The target is a bacterial HMA domain-containing protein.

Target sequence: MTKIAVPDMMCENCVKRITNALTEADLKFSVSLEEKTVTIDGCENCVKTAVSELEDLGFTPEIP

Starting antibody Fv, numbered sequentially along each chain: VH: QVQLKESGPGLVAPSQSLSITCTVSGFSIKRNQLNWVRQPPEKGLEWLGMIEGEDGTVYNSALKSRLSITKDNSKSQVFLKMNSLQTDDTARYYCAMFQLKPFSGYWGQGTLVTVSA VL: NIMMTQSPSSLAVSAGEKVTMSCKSSQSLLYKPLQRNFLAWYQQKPGQSPKLLIYWASTRASGVPDRFTGSGSGTDFTLTINSVQTEDLAVYYCHQYWKGFTFGGGTKLEIK

Co-folded model of the target and the binder:
Amino acid sequence: MTKIAVPDMMCENCVKRITNALTEADLKFSVSLEEKTVTIDGCENCVKTAVSELEDLGFTPEIP
Amino acid sequence: QVQLKESGPGLVAPSQSLSITCTVSGFSIKRNQLNWVRQPPEKGLEWLGMIEGEDGTVYNSALKSRLSITKDNSKSQVFLKMNSLQTDDTARYYCAMFQLKPFSGYWGQGTLVTVSA
Amino acid sequence: NIMMTQSPSSLAVSAGEKVTMSCKSSQSLLYKPLQRNFLAWYQQKPGQSPKLLIYWASTRASGVPDRFTGSGSGTDFTLTINSVQTEDLAVYYCHQYWKGFTFGGGTKLEIK
Repeated sequence: MTKIAVPDMMCENCVKRITNALTEADLKFSVSLEEKTVTIDGCENCVKTAVSELEDLGFTPEIP
Repeated sequence: QVQLKESGPGLVAPSQSLSITCTVSGFSIKRNQLNWVRQPPEKGLEWLGMIEGEDGTVYNSALKSRLSITKDNSKSQVFLKMNSLQTDDTARYYCAMFQLKPFSGYWGQGTLVTVSA
Repeated sequence: NIMMTQSPSSLAVSAGEKVTMSCKSSQSLLYKPLQRNFLAWYQQKPGQSPKLLIYWASTRASGVPDRFTGSGSGTDFTLTINSVQTEDLAVYYCHQYWKGFTFGGGTKLEIK
């Protein structure tokens, strides 16, 4: 389980956009607006895919 | 080169609505957030709100009921509307882009709006 | 809103002197996953738009002189100007970008 920091996640619409993209990528995940994080339940390739999807949406993801 | 330019009415009567346009060049507003900030004469900066890349908005809670931020990606323009103006809404209104990567803060020159009978 | 309180509201010093100013937030700005504080400092010279000086509490923006130093964490932050120059005449604002974008009331720096 990998937590991805998304410091520019600012509103509920950000959460909706992330949820839609990661659902379409068939990932197991959760999104926390309060913590500004996306948590991926899966392998290293699943995490790489999530990071790519977040960057494509215009976010600046970082893995701590 | 990133440039932001505000265009507004200058003088507005009390109880009327304010509309200001921010025209952006040198970056895309489609994927980036844009903010509105005002500064009353000889006073500090007050954030009004922002619009993010897919039209999500966040507003200053004290002003939320009077504010609307929208945009037109094809024209690279962001719009501020504020209702029910009073004289204490007299301020210089800025649009600003705050980015995290690379970290940057770009500001327009601001446009003065005076609310007077 | 996260409230930002700056002190002092103004101060005057001679060129070459060291200046410190304080910024306090009503909530912690420390983002533990990245160990970064969502705090920036802006300089606004008379008649100009604000200019970014410091971000992540302590990182200088490009082109900002070494005399400007940001420090602090959590709720307490400090901007220090080690040897004030005459061109540093400005109002300095702290600014949080965790939840909305709140500015402090500003600290006005005057040069004798």

Every structure and outcome here is computed rather than measured.

## Variant 1: VH 31 and VL 101

We begin with VH R31->Q and VL F101->Y, and the prediction is a probable wash. Glutamine keeps the arginine's hydrogen bond to the backbone of target D56, and tyrosine rests against target M10 as phenylalanine does. Each new side chain seems to do the old job. The starting design remains our parent sequence, the one we mutate and compare against.

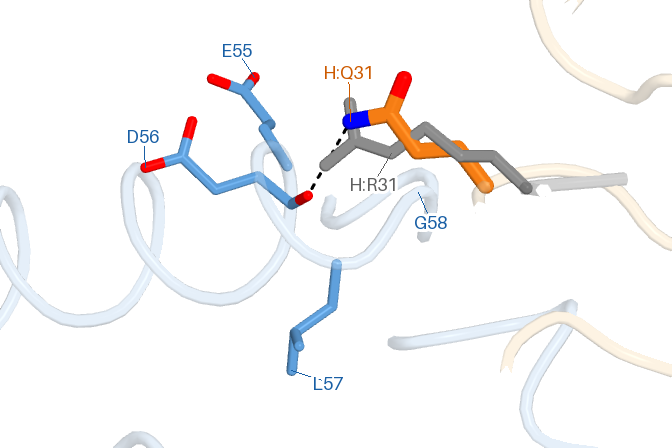
VH R31->Q, with the old side chain in gray, the new one in orange, and target E55, D56, L57 and G58 in blue. Here and below, any dashes link polar atoms that lie close in one sampled model; only those that persist from model to model count as bonds in the text.

## Variant 2: VH 31

According to the prediction, the VH R31->N variant binds about as well as the parent sequence. The shorter asparagine still reaches the backbone of target D56 and also leans on L57, but the added contact brings no clear benefit. We leave it aside.

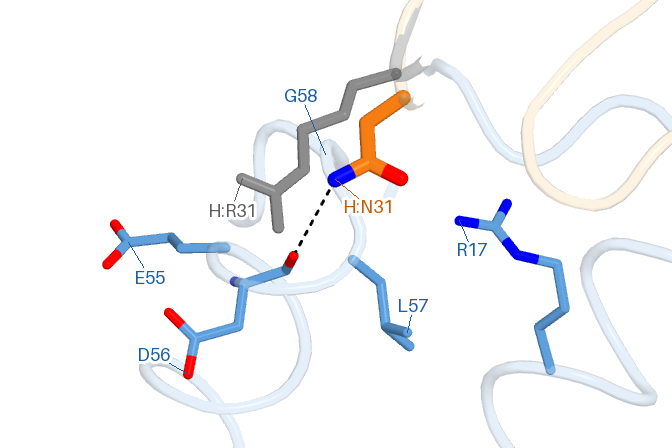
VH R31->N beside target R17, D56 and L57.

## Variant 3: VH 50 and 52

VH M50->W with VH E52->Q yields a looser predicted binder. The glutamate touches target C11, hydrogen-bonds to N13 and forms a salt bridge with R17. Neutral glutamine trades all that for a hydrogen bond to the backbone of target G58. Tryptophan, despite its size, only grazes target M10, where methionine sits snugly. Lost charge or added bulk could be responsible, and we keep neither mutation.

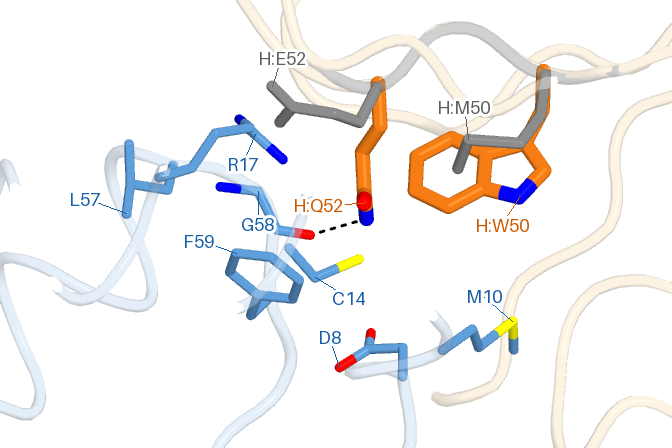
VH E52->Q and M50->W near target M10, R17 and G58, with the old binder laid onto the new pose.

## Variant 4: VH 58

For VH V58->L, the computed verdict is probably no change. Valine lies against target C11, whereas leucine gives that up and just brushes M10. This suggests the valine's contact is not critical, and the parent sequence stands.

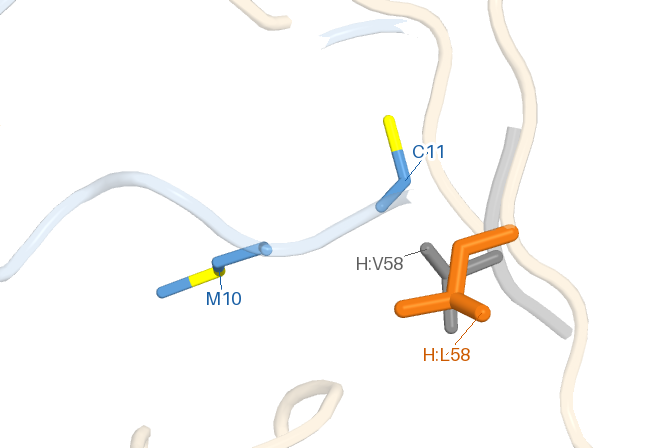
VH V58->L with target M10 and C11.

## Variant 5: VH 31, 32 and 33

The variant combining VH R31->N, N32->H and Q33->K is predicted to bind better than the parent sequence. VH N31 keeps the bond to the backbone of target D56, adds one to R17 and touches L57. VH position 32 has no steady contact before or after. Where VH Q33 has no lasting partner, lysine hydrogen-bonds to the backbone of target D8 and lies along M10. Nearby, VH M50 and E52 gain contacts with target C11 and N13, respectively.

Lysine plausibly suits this spot, with a hydrocarbon stem for methionine and an amine for a backbone carbonyl. VH R31->N alone makes little difference, but we cannot assign the gain to any single mutation. All three go forward.

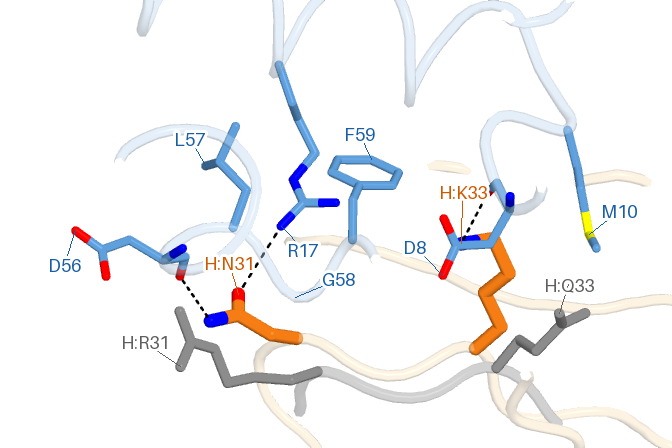
VH R31->N and Q33->K among target D8, M10, R17, D56 and L57.

## Variant 6: VL 97

VL Y97->F yields a binder modelled as roughly equivalent to the new parent sequence. Either ring only skims target M10, so the hydroxyl appears to matter little here. We keep tyrosine.

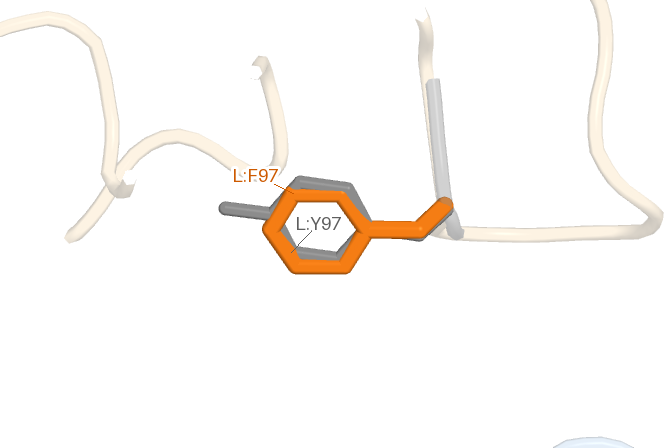
VL Y97->F, with no target residue close enough to be drawn.

## Variant 7: VL 98

Next is VL W98->Y: by prediction, a probable tie. Tyrosine preserves both the side-chain packing against target K36 and the hydrogen bond to it from the binder's backbone. Elsewhere, VL P33 meets target T37, while VL Y31 loses its bond to the backbone of target E35. A smaller ring seems sufficient, but we do not adopt it.

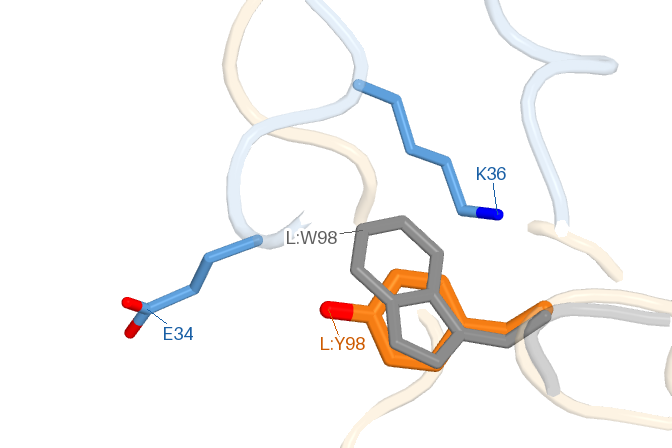
VL W98->Y next to target E34 and K36.

## Variant 8: VL 34, 36 and 38

According to the prediction, the variant with VL L34->N, R36->I and F38->N binds far worse than the parent sequence. The leucine covers target A5, P7 and E62, while its replacement hardly reaches P7 and E62. Isoleucine cannot make the arginine's salt bridge to target E62, and losing the phenylalanine removes packing against target P7 and K36.

VH K101 picks up a salt bridge to target E62, apparently without making up the loss. Small polar residues probably suit the nonpolar alanine and proline poorly, though the effects are entangled. We discard the set.

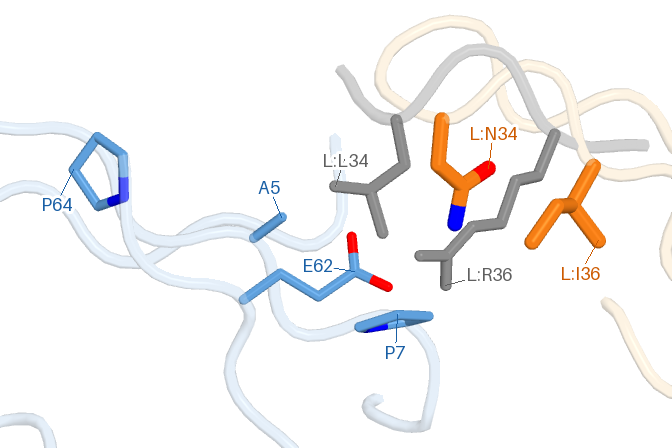
VL L34->N and R36->I facing target A5, P7, E62 and P64.

## Variant 9: VL 97 and 98

VL Y97->K with VL W98->L yields about the same predicted binding. Lysine, like tyrosine, scarcely meets target M10. Leucine loses the ring's packing against target K36 but keeps the hydrogen bond, which comes from the binder's backbone. Other contacts shift both ways: VH K33 settles against target D8, while VH M50 and V58 leave target C11. The ring looks dispensable, and the parent sequence is unchanged.

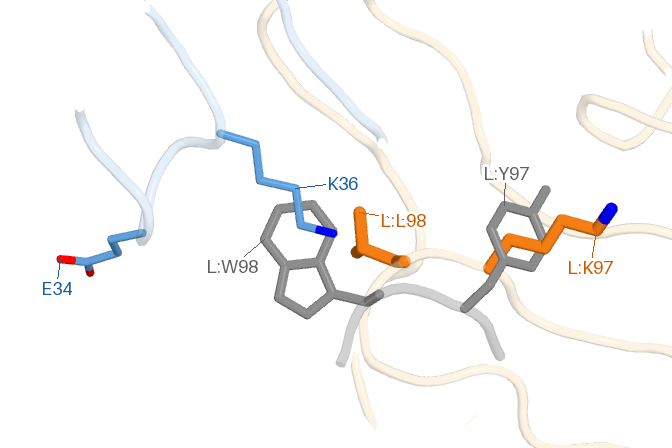
VL W98->L and Y97->K with target E34 and K36.

## Variant 10: VH 56 and VL 34

Now VH G56->P with VL L34->F: a probable large impairment in computed binding. Proline turns the glycine's faint touch on target N13 into packing and a backbone hydrogen bond. Phenylalanine keeps target A5 and E62 but exchanges P7 for P64.

Meanwhile, VH M50 and E52 lose target C11, and VH E52 loses a hydrogen bond to target N13. Rigid proline may distort its loop, or the larger ring may fit poorly. Neither goes forward.

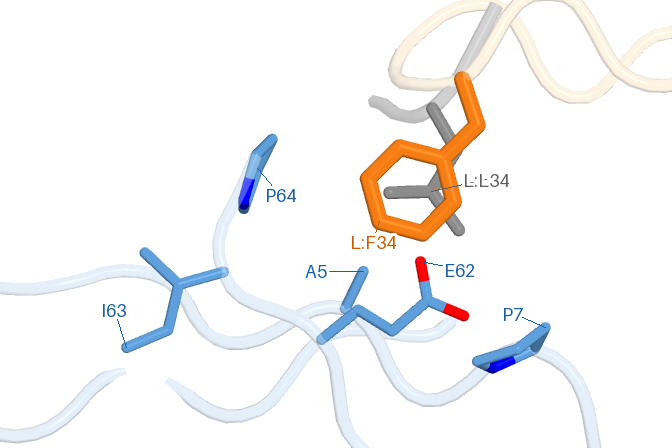
VL L34->F beside target A5, P7, E62 and P64.

## Variant 11: VH 100 and VL 36

The variant pairing VH L100->N with VL R36->I is expected to bind worse than the parent sequence. The leucine's packing against target P7 and D8 gives way to a hydrogen bond with T60, and the arginine's salt bridge to target E62 disappears again. A new polar contact seems poor compensation, although we cannot say which loss matters more. We drop both mutations.

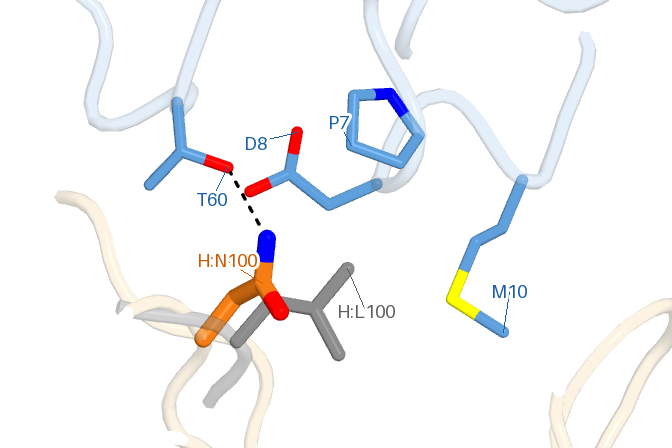
VH L100->N among target P7, D8, M10 and T60.

## Variant 12: VH 52

VH E52->M, applied alone, yields a looser binder in the prediction. Glutamate nestles against target C11, N13 and C14, hydrogen-bonds to N13 and the C14 backbone, and pairs with R17. Methionine instead touches target F59. VH K33 gains a salt bridge to target D8, but VH N31 loses target R17, D56 and L57.

Both uncharged replacements, glutamine earlier and methionine here, abandon this polar network, so the carboxylate probably anchors it. Glutamate stays.

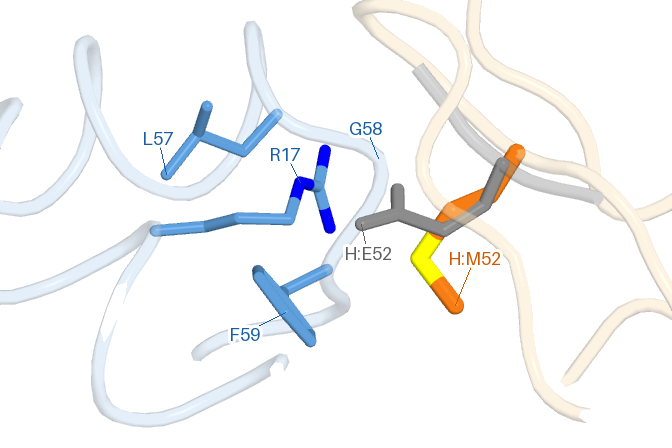
VH E52->M near target R17, L57, G58 and F59, with the old binder laid onto the new pose.

## Variant 13: VL 97 and 101

Take VL Y97->F with VL F101->H: a probable improvement in predicted binding. VL position 97 still only grazes target M10, and histidine lies against that methionine as phenylalanine does. VL Y31 even loses its contact with target P7, so the contacts do not explain the gain.

Since VL Y97->F alone is neutral on this same parent sequence, the histidine seems to matter, by itself or in combination. We carry both forward.

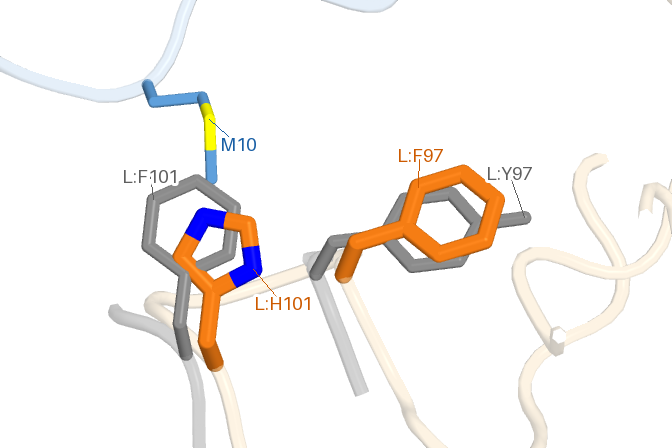
VL F101->H and Y97->F with target M10.

## Variant 14: VL 38

According to the prediction, the VL F38->M variant binds better than the updated parent sequence. Here phenylalanine contacts only target P7, while methionine spans P7 and K36. VL Y31 regains target P7 and shifts a hydrogen bond from the backbone of E35 to that of V6. VH L100 adds target T60, although VL L34 lets go of target P7.

A flexible, still nonpolar side chain may let its neighbours settle more closely. Methionine joins the parent sequence.

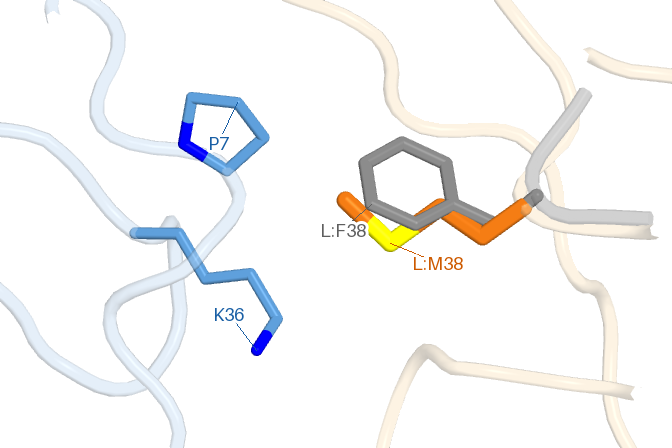
VL F38->M beside target P7 and K36.

## Variant 15: VH 32 and 101, VL 31

Together, VH H32->Q, VH K101->Y and VL Y31->Q yield a far looser predicted binder. VH position 32 still has no steady partner, and VH position 101 still touches target T60.

The conspicuous change is at VL Y31, which lies across target A5, P7 and K36 and hydrogen-bonds to the backbones of V6 and K36. Glutamine offers only a bond to the backbone of target E35. Losing that tyrosine is a likely cause, though it is not tested alone. We keep none of these.

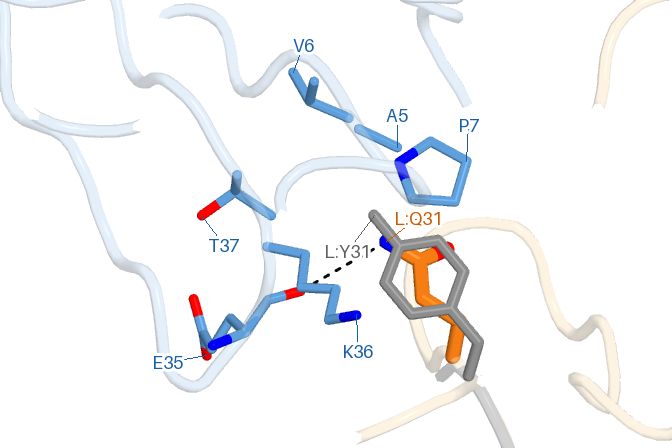
VL Y31->Q among target A5, V6, P7, E35 and K36.

## Variant 16: VH 53 and 56, VL 36

For VH G53->D, VH G56->D and VL R36->M, the prediction is a probable impairment. Where the glycines hardly reach the target, each aspartate forms a salt bridge with its R17. But methionine forfeits the bridge to target E62, VH N31 loses its bond to target R17, and VH K33 and E52 slip off target M10 and C11, respectively. The new charges may disturb an existing network, or the missing arginine may outweigh them. The parent sequence stands.

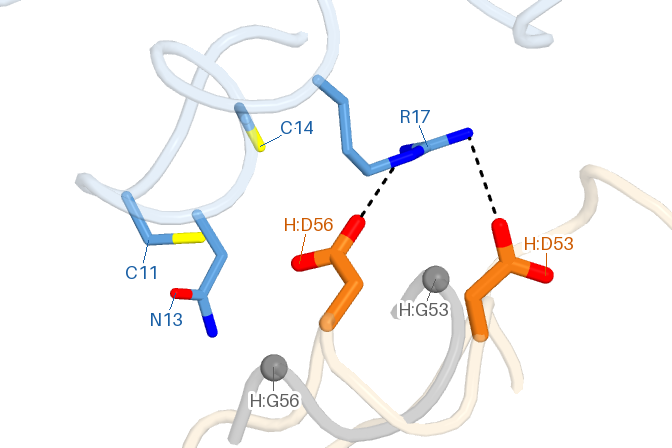
VH G56->D and G53->D near target C11, N13, C14 and R17.

## What this target wants

The best design carries VH R31->N, N32->H and Q33->K, with VL F38->M, Y97->F and F101->H. It is predicted to bind far better than the start, with a confidently modelled interface.

Its sequence is: VH: QVQLKESGPGLVAPSQSLSITCTVSGFSIKNHKLNWVRQPPEKGLEWLGMIEGEDGTVYNSALKSRLSITKDNSKSQVFLKMNSLQTDDTARYYCAMFQLKPFSGYWGQGTLVTVSA VL: NIMMTQSPSSLAVSAGEKVTMSCKSSQSLLYKPLQRNMLAWYQQKPGQSPKLLIYWASTRASGVPDRFTGSGSGTDFTLTINSVQTEDLAVYYCHQFWKGHTFGGGTKLEIK

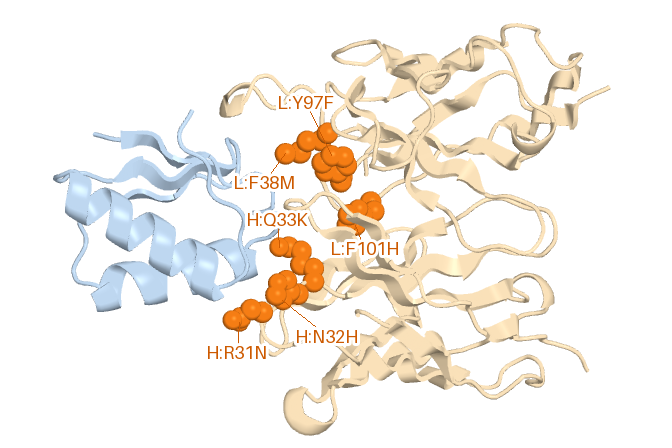
The whole final complex, with the target in pale blue, the binder in pale orange, and side chains that differ from the start as orange spheres.

At the target's helical residues N13, C14 and R17, the predictions favor glutamate at VH 52. They also favor asparagine, histidine and lysine as a group at VH 31 to 33, with the asparagine reaching target R17 and D56 and the lysine reaching target D8 and M10.

Around target A5, P7 and K36, they favor largely nonpolar cover: tyrosine at VL 31, leucines at VL 34 and VH 100, and flexible methionine at VL 38. Of these, only the methionine is tested alone. Beside target M10, they prefer histidine at VL 101, accompanied by phenylalanine at VL 97. Target E62 appears to want arginine at VL 36, since every variant removing it fares worse, though always alongside other mutations. VH 58 and VL 98 tolerate the substitutions tried.

The predictions argue against neutralizing VH E52 or VL R36, putting small polar residues over target P7 and, more tentatively, replacing the glycines at VH 53 and 56. They favor adding contacts while keeping these charge pairs and the nonpolar cover in place.